Ranking minibinder variants against a Roadblock/LAMTOR2 domain protein

The target is a Roadblock/LAMTOR2 domain-containing protein from Nitrososphaerota incertae sedis.

Target sequence: MESEKYHKIYETIQNIDSKIRFITIIDYEGRLLFGGQKEGVSNYLKPDHQKESLRHAMDAWKLRDKFSNYIGKGKYAVVEYEKIKRISIPFEENKMIYLTTEVDADHQSIVNSILKLVE

Starting binder sequence: SNIYVVYEVTRKDKRHYILRARVFDGEGDLLQYNVYYDVPVGELDAVIKQIASHAGAPGNWVVIWRN

The predicted pose of the binder on its target:
Amino acid sequence: MESEKYHKIYETIQNIDSKIRFITIIDYEGRLLFGGQKEGVSNYLKPDHQKESLRHAMDAWKLRDKFSNYIGKGKYAVVEYEKIKRISIPFEENKMIYLTTEVDADHQSIVNSILKLVE
Amino acid sequence: SNIYVVYEVTRKDKRHYILRARVFDGEGDLLQYNVYYDVPVGELDAVIKQIASHAGAPGNWVVIWRN
């Protein structure tokens, strides 16, 4: 897998909106392939919890994907917490773009931009 | 946990390096991977220290020079 493709995708997403905090491309096991915490933005999660969080995002996606035969393929998920939003977008059949944003971010605009990028 | 950074440095041109920074936890799992394309040759040490400090790994890194 060439890191140049991931870097271009990462840079493009990073420039969509200043309220993005964390951007990764993860594999089907929830392992980080590229990205991470945005420079100058603190991470609320310790490393152990960050790894678990990425695994959780992929596992949750797999559970939702079980309904694809009935209602179509999932396009994205947004979960809002008191301090951040967690956004999951499928990428390349076996990968996911996972990002977090500030709570007041326009997540629909961000999602729409990312969906056009990976279409 | 014991976080460390592995840097790969490639000369881009007379003035700039490409710096690939991979942050690992103590179990060897990748926590972060970024590429910095236009690191001025005179700023490399400062950039390396800043990235490691921000990642929670001050002074805990290795540098690999690539062709």

All structures and effects on binding described here are computed predictions, not measurements.

The first variant puts Leu31Pro into the starting binder and is a far poorer predicted binder. In the template, meaning the best design so far, Leu31 lies in strand 3, rests against target Pro47 and Lys51, and makes a backbone hydrogen bond to target Gln50. Proline has no amide hydrogen and fits strands badly, which may explain why the variant cannot be placed reliably on the target.

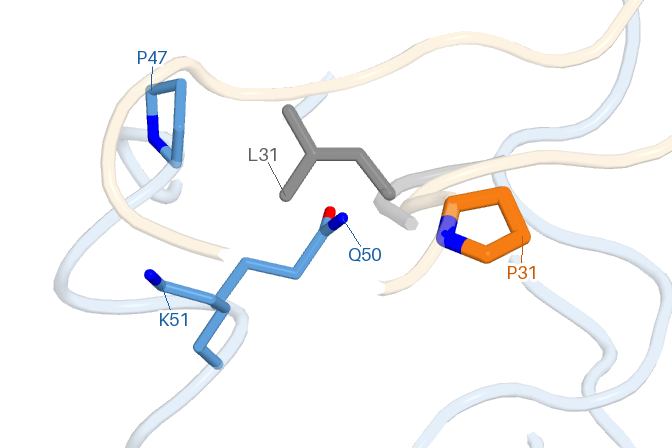
Leu31Pro is overlaid on the template pose, with the old side chain gray, the new one orange, and target Pro47, Gln50 and Lys51 blue. In every panel, a dashed line is a polar contact in that particular model; the text goes by what most predictions agree on, which may be fewer bonds.

Asn34Asp leaves predicted binding about the same, so the template is kept. Binder Asn34, in strand 3, only grazes target Tyr10, Phe34 and Gly35, and aspartate still brushes the first two. Such light contact probably makes the added charge unimportant.

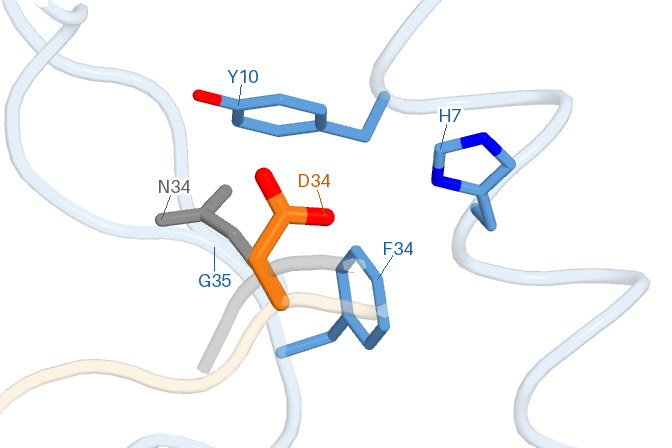
Asn34Asp is shown with target His7, Tyr10, Phe34 and Gly35.

Ile3Ser/Asn34Gly is computed to be unfavorable. The binder's loop residue Ile3 leans on target Pro47, a nonpolar contact that serine would probably weaken, while glycine may loosen strand 3. No dependable model of the complex emerges to support either idea.

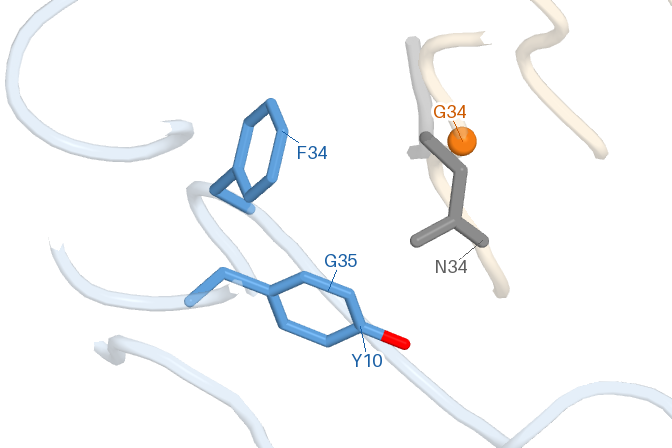
Asn34Gly is overlaid on the template pose near target Tyr10, Phe34 and Gly35.

Leu30Phe/Asn34Tyr gives a much poorer predicted binder. Leu30, in the loop before strand 3, normally meets target Leu32. Two larger aromatic side chains may crowd this stretch, although their placement is uncertain.

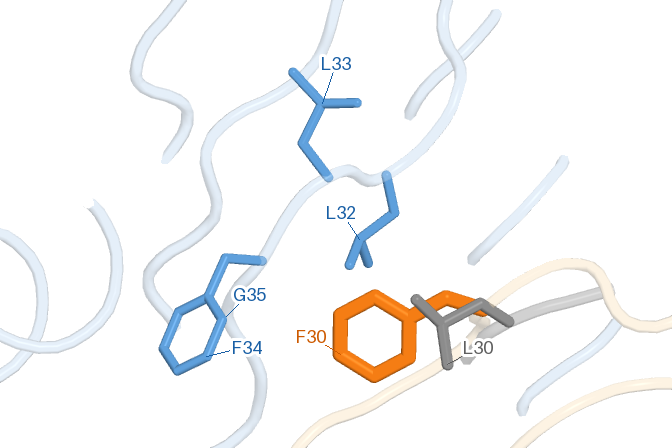
Leu30Phe appears beside target Leu32, Leu33, Phe34 and Gly35.

Tyr33Glu/Asn34Met is computed to be strongly unfavorable. Binder Tyr33 lies against target Phe34, and its backbone hydrogen-bonds to that of target Gly35, tying strand 3 to a target loop. The variant has no clear binding mode, plausibly because a carboxylate is a poor partner for a phenyl ring, though methionine may contribute.

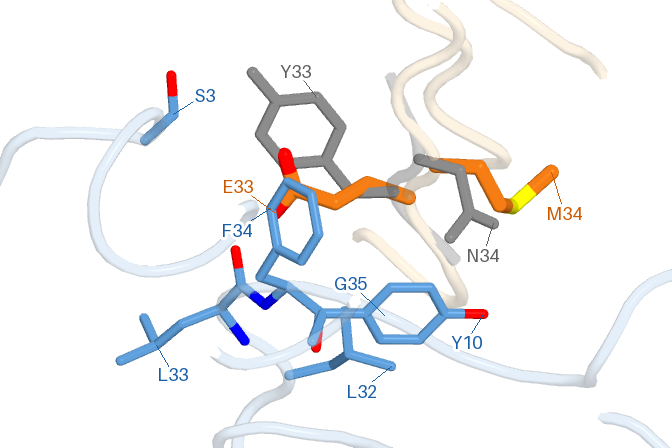
Tyr33Glu/Asn34Met is overlaid on the template pose near target Tyr10, Phe34 and Gly35.

With Ile3His/Glu27Asp, the design is a poorer predicted binder. Histidine puts a more polar group where Ile3 met target Pro47, and aspartate shortens the loop side chain that formed a salt bridge with target Lys51. Either could matter, but the new contacts are too uncertain to read.

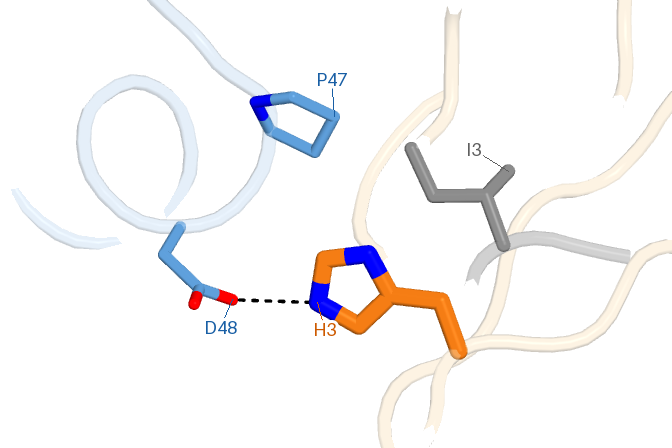
Ile3His is shown with target Pro47 and Asp48.

Asp25Tyr/Tyr33Ile is also computed to be unfavorable. Binder Asp25, in a loop, pairs with target Lys51 while sitting near the like charge of target Asp48. Tyrosine removes the repulsion but also the salt bridge, and isoleucine takes away the ring that met target Phe34. These losses may be why no convincing complex is modelled.

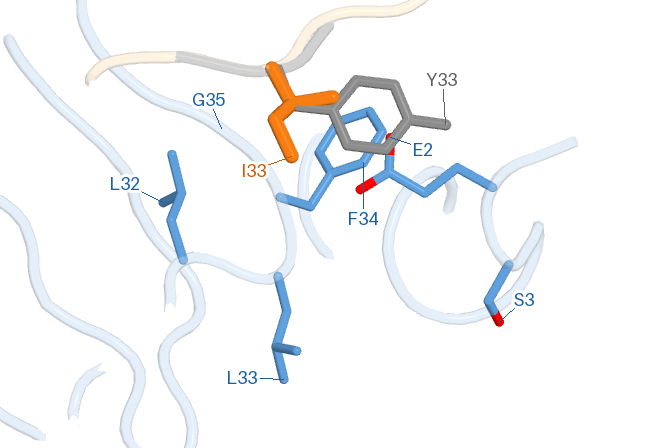
Tyr33Ile appears with target Ser3, Phe34 and Gly35.

Leu31Phe/Val35Leu is a far poorer predicted binder. Both sites are in strand 3, with Leu31 against target Pro47 and Lys51 and Val35 against target His7 and Phe34. Both side chains stay hydrophobic, but a rigid ring may fit position 31 badly. Without a trustworthy structure, neither mutation can be singled out.

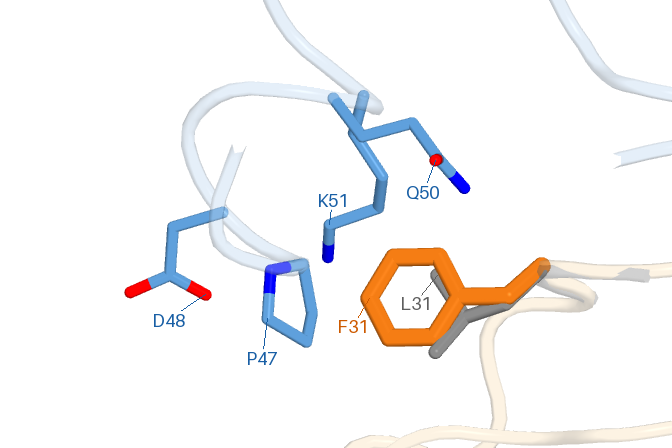
Leu31Phe is overlaid on the template pose near target Pro47, Asp48, Gln50 and Lys51.

For Asp25Gln/Leu31Glu, the computed effect is strongly unfavorable. Glutamine cannot keep the salt bridge to target Lys51, and glutamate brings a charge to the nonpolar contact with target Pro47. Both are likely costs, though the variant's position on the target is unresolved.

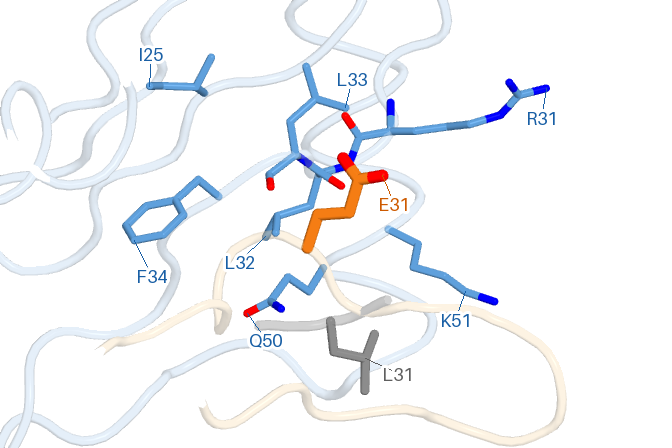
Leu31Glu is overlaid on the template pose near target Leu32, Gln50 and Lys51.

Val35Ile is a better predicted binder and becomes the template. Valine touched target His7 and Phe34, whereas isoleucine touches target Ser3 and Phe34. It remains aliphatic, and its extra carbon probably fills the space between the target's helix and loop more fully.

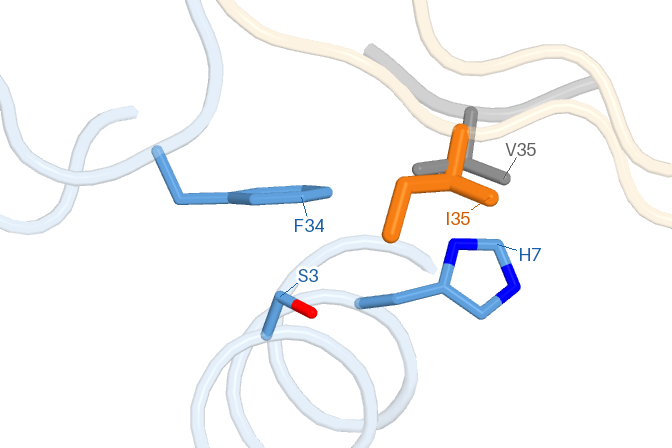
Val35Ile is shown with target Ser3, His7 and Phe34.

On this template, Tyr33His/Ile35Tyr is computed to be highly unfavorable. Binder Tyr33 and Ile35 both contact target Ser3 and Phe34. A smaller, more polar ring at one site and a bulkier side chain at the other may disrupt this shared patch, and the variant finds no well-defined fit.

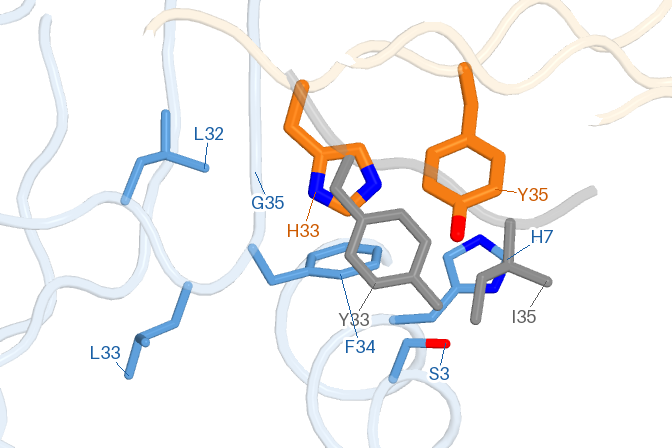
Tyr33His/Ile35Tyr appears with target Ser3, His7, Phe34 and Gly35.

Leu31His/Gln32Lys makes a much poorer predicted binder. The leucine that met target Pro47 and Lys51 is replaced again, while its strand neighbor Gln32, which lay against target Gly36, becomes positively charged. The new contacts cannot be assigned, but histidine is probably a poor substitute for an aliphatic side chain here.

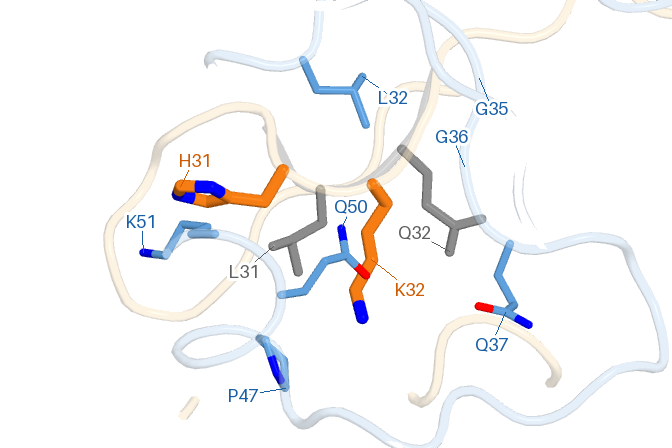
Leu31His/Gln32Lys is overlaid on the template pose near target Gly36, Gln37, Pro47 and Lys51.

Asp25Arg/Leu30Phe is computed to be very unfavorable. Arginine could in principle pair with target Asp48, but it would turn attraction to target Lys51 into repulsion. Phenylalanine may also fit target Leu32 less well than leucine does. The modelled complex is too doubtful to separate these effects.

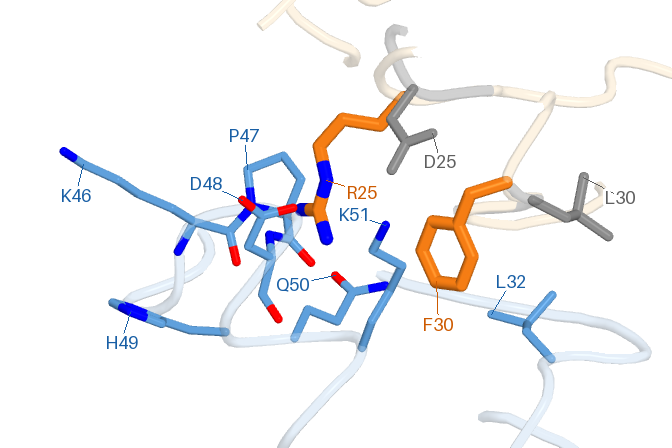
Asp25Arg/Leu30Phe is overlaid on the template pose near target Leu32, Asp48 and Lys51.

Ile35Tyr/Tyr37Asn is a far poorer predicted binder. The new Tyr35 keeps contact with target Phe34 and trades target Ser3 for His7. In the following binder loop, Tyr37 rested on target His7, which asparagine hardly reaches. Tyrosine may be too bulky at position 35, but the contacts do not establish the cause of so large a drop.

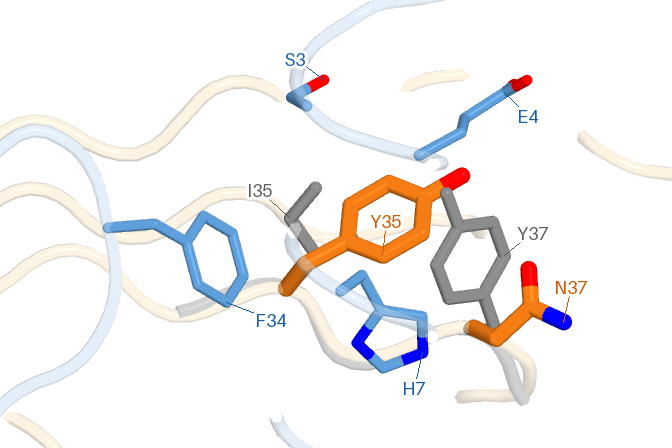
Ile35Tyr/Tyr37Asn is shown with target Ser3, Glu4, His7 and Phe34.

Leu30Arg/Gln32Thr yields a much poorer predicted binder. Arginine brings a charge to the hydrophobic contact between binder Leu30 and target Leu32, and the short, branched threonine may not lie along target Gly36 as glutamine does. Both explanations are tentative, since the variant has no reliable placement on the target.

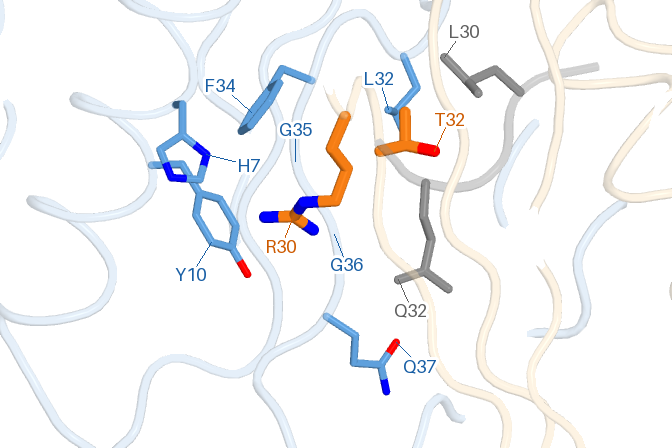
Leu30Arg/Gln32Thr appears with target Leu32, Gly35, Gly36 and Gln37.

Tyr37Pro/Ser53Arg is computed to be strongly favorable, and both mutations pass into the template. Their own contacts do not explain this: proline only skims target His7, where tyrosine made fuller contact, and binder position 53 in helix 1 has no steady target partner before or after. Elsewhere, binder Arg20 gains a salt bridge with target Glu4, Gln32 gains contact with target Gly35, and Ile35 reaches target His7. The binder may settle differently, perhaps through a stiffer loop, but neither mutation can be credited alone.

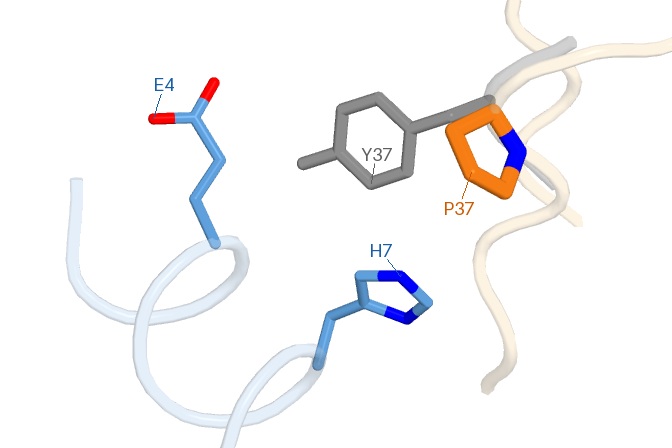
Tyr37Pro is shown with target Glu4 and His7.

Ile35Leu/Gln50Arg is a better predicted binder, and both mutations are kept. Leucine retains the contacts with target Ser3, His7 and Phe34, adds one with target Glu4, and makes a backbone hydrogen bond to target His7. In the binder's helix 1, Gln50 hydrogen-bonded to target Glu39, whereas arginine lies against that residue and forms a salt bridge with it. A closer fit and a new charge pair could both help, and their shares cannot be separated.

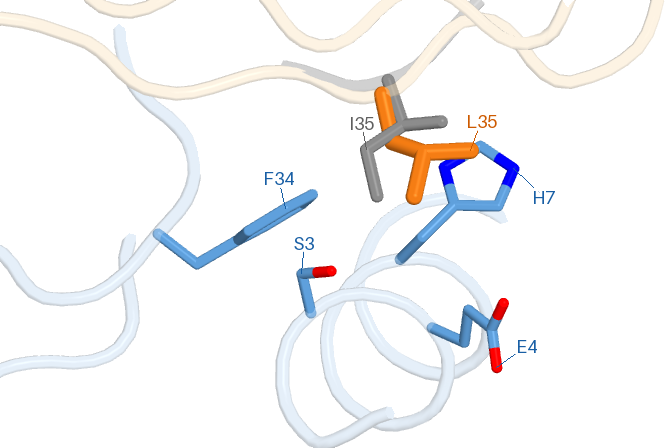
Ile35Leu is shown with target Ser3, Glu4, His7 and Phe34.

This last variant is the best design overall. It carries Val35Leu/Tyr37Pro/Gln50Arg/Ser53Arg relative to the start and is a far better predicted binder.

Final binder sequence: SNIYVVYEVTRKDKRHYILRARVFDGEGDLLQYNLYPDVPVGELDAVIKRIARHAGAPGNWVVIWRN

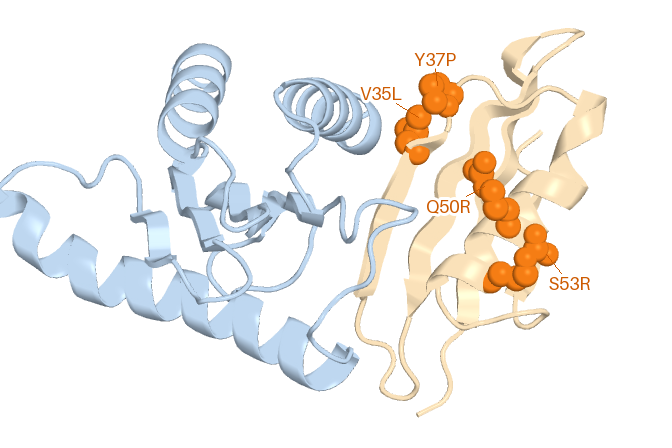
The final complex is shown with the target pale blue, the binder pale orange, and the side chains that differ from the start as orange spheres.

For this target, the predictions favor a binder whose strand 3 runs along the target loop around Phe34 and Gly35. Binder Tyr33 supplies a ring against target Phe34 and a backbone hydrogen bond to target Gly35, while binder Gln32 lies over target Gly35 and Gly36 and hydrogen-bonds to the backbone of target Gln37. Aliphatic side chains are favored on either side: leucine at position 30 for target Leu32, leucine at 31 for target Pro47 and Lys51, and isoleucine or leucine at 35 for target Ser3, His7 and Phe34.

Around this core, the predictions favor complementary charges. Binder Asp25, Glu27 and Asp29 all pair with target Lys51, binder Arg20 with target Glu4, and binder Arg50 with target Glu39, which binder His54 also touches. Binder Pro37 and Arg53 are favored as a pair, and position 34 accepts asparagine or aspartate. The predictions argue against proline, rings or charges at position 31, phenylalanine or arginine at 30, tyrosine at 35, and replacing binder Asp25, Gln32 or Tyr33. Apart from Leu31Pro, these cautions rest on paired mutations, so each is less certain on its own.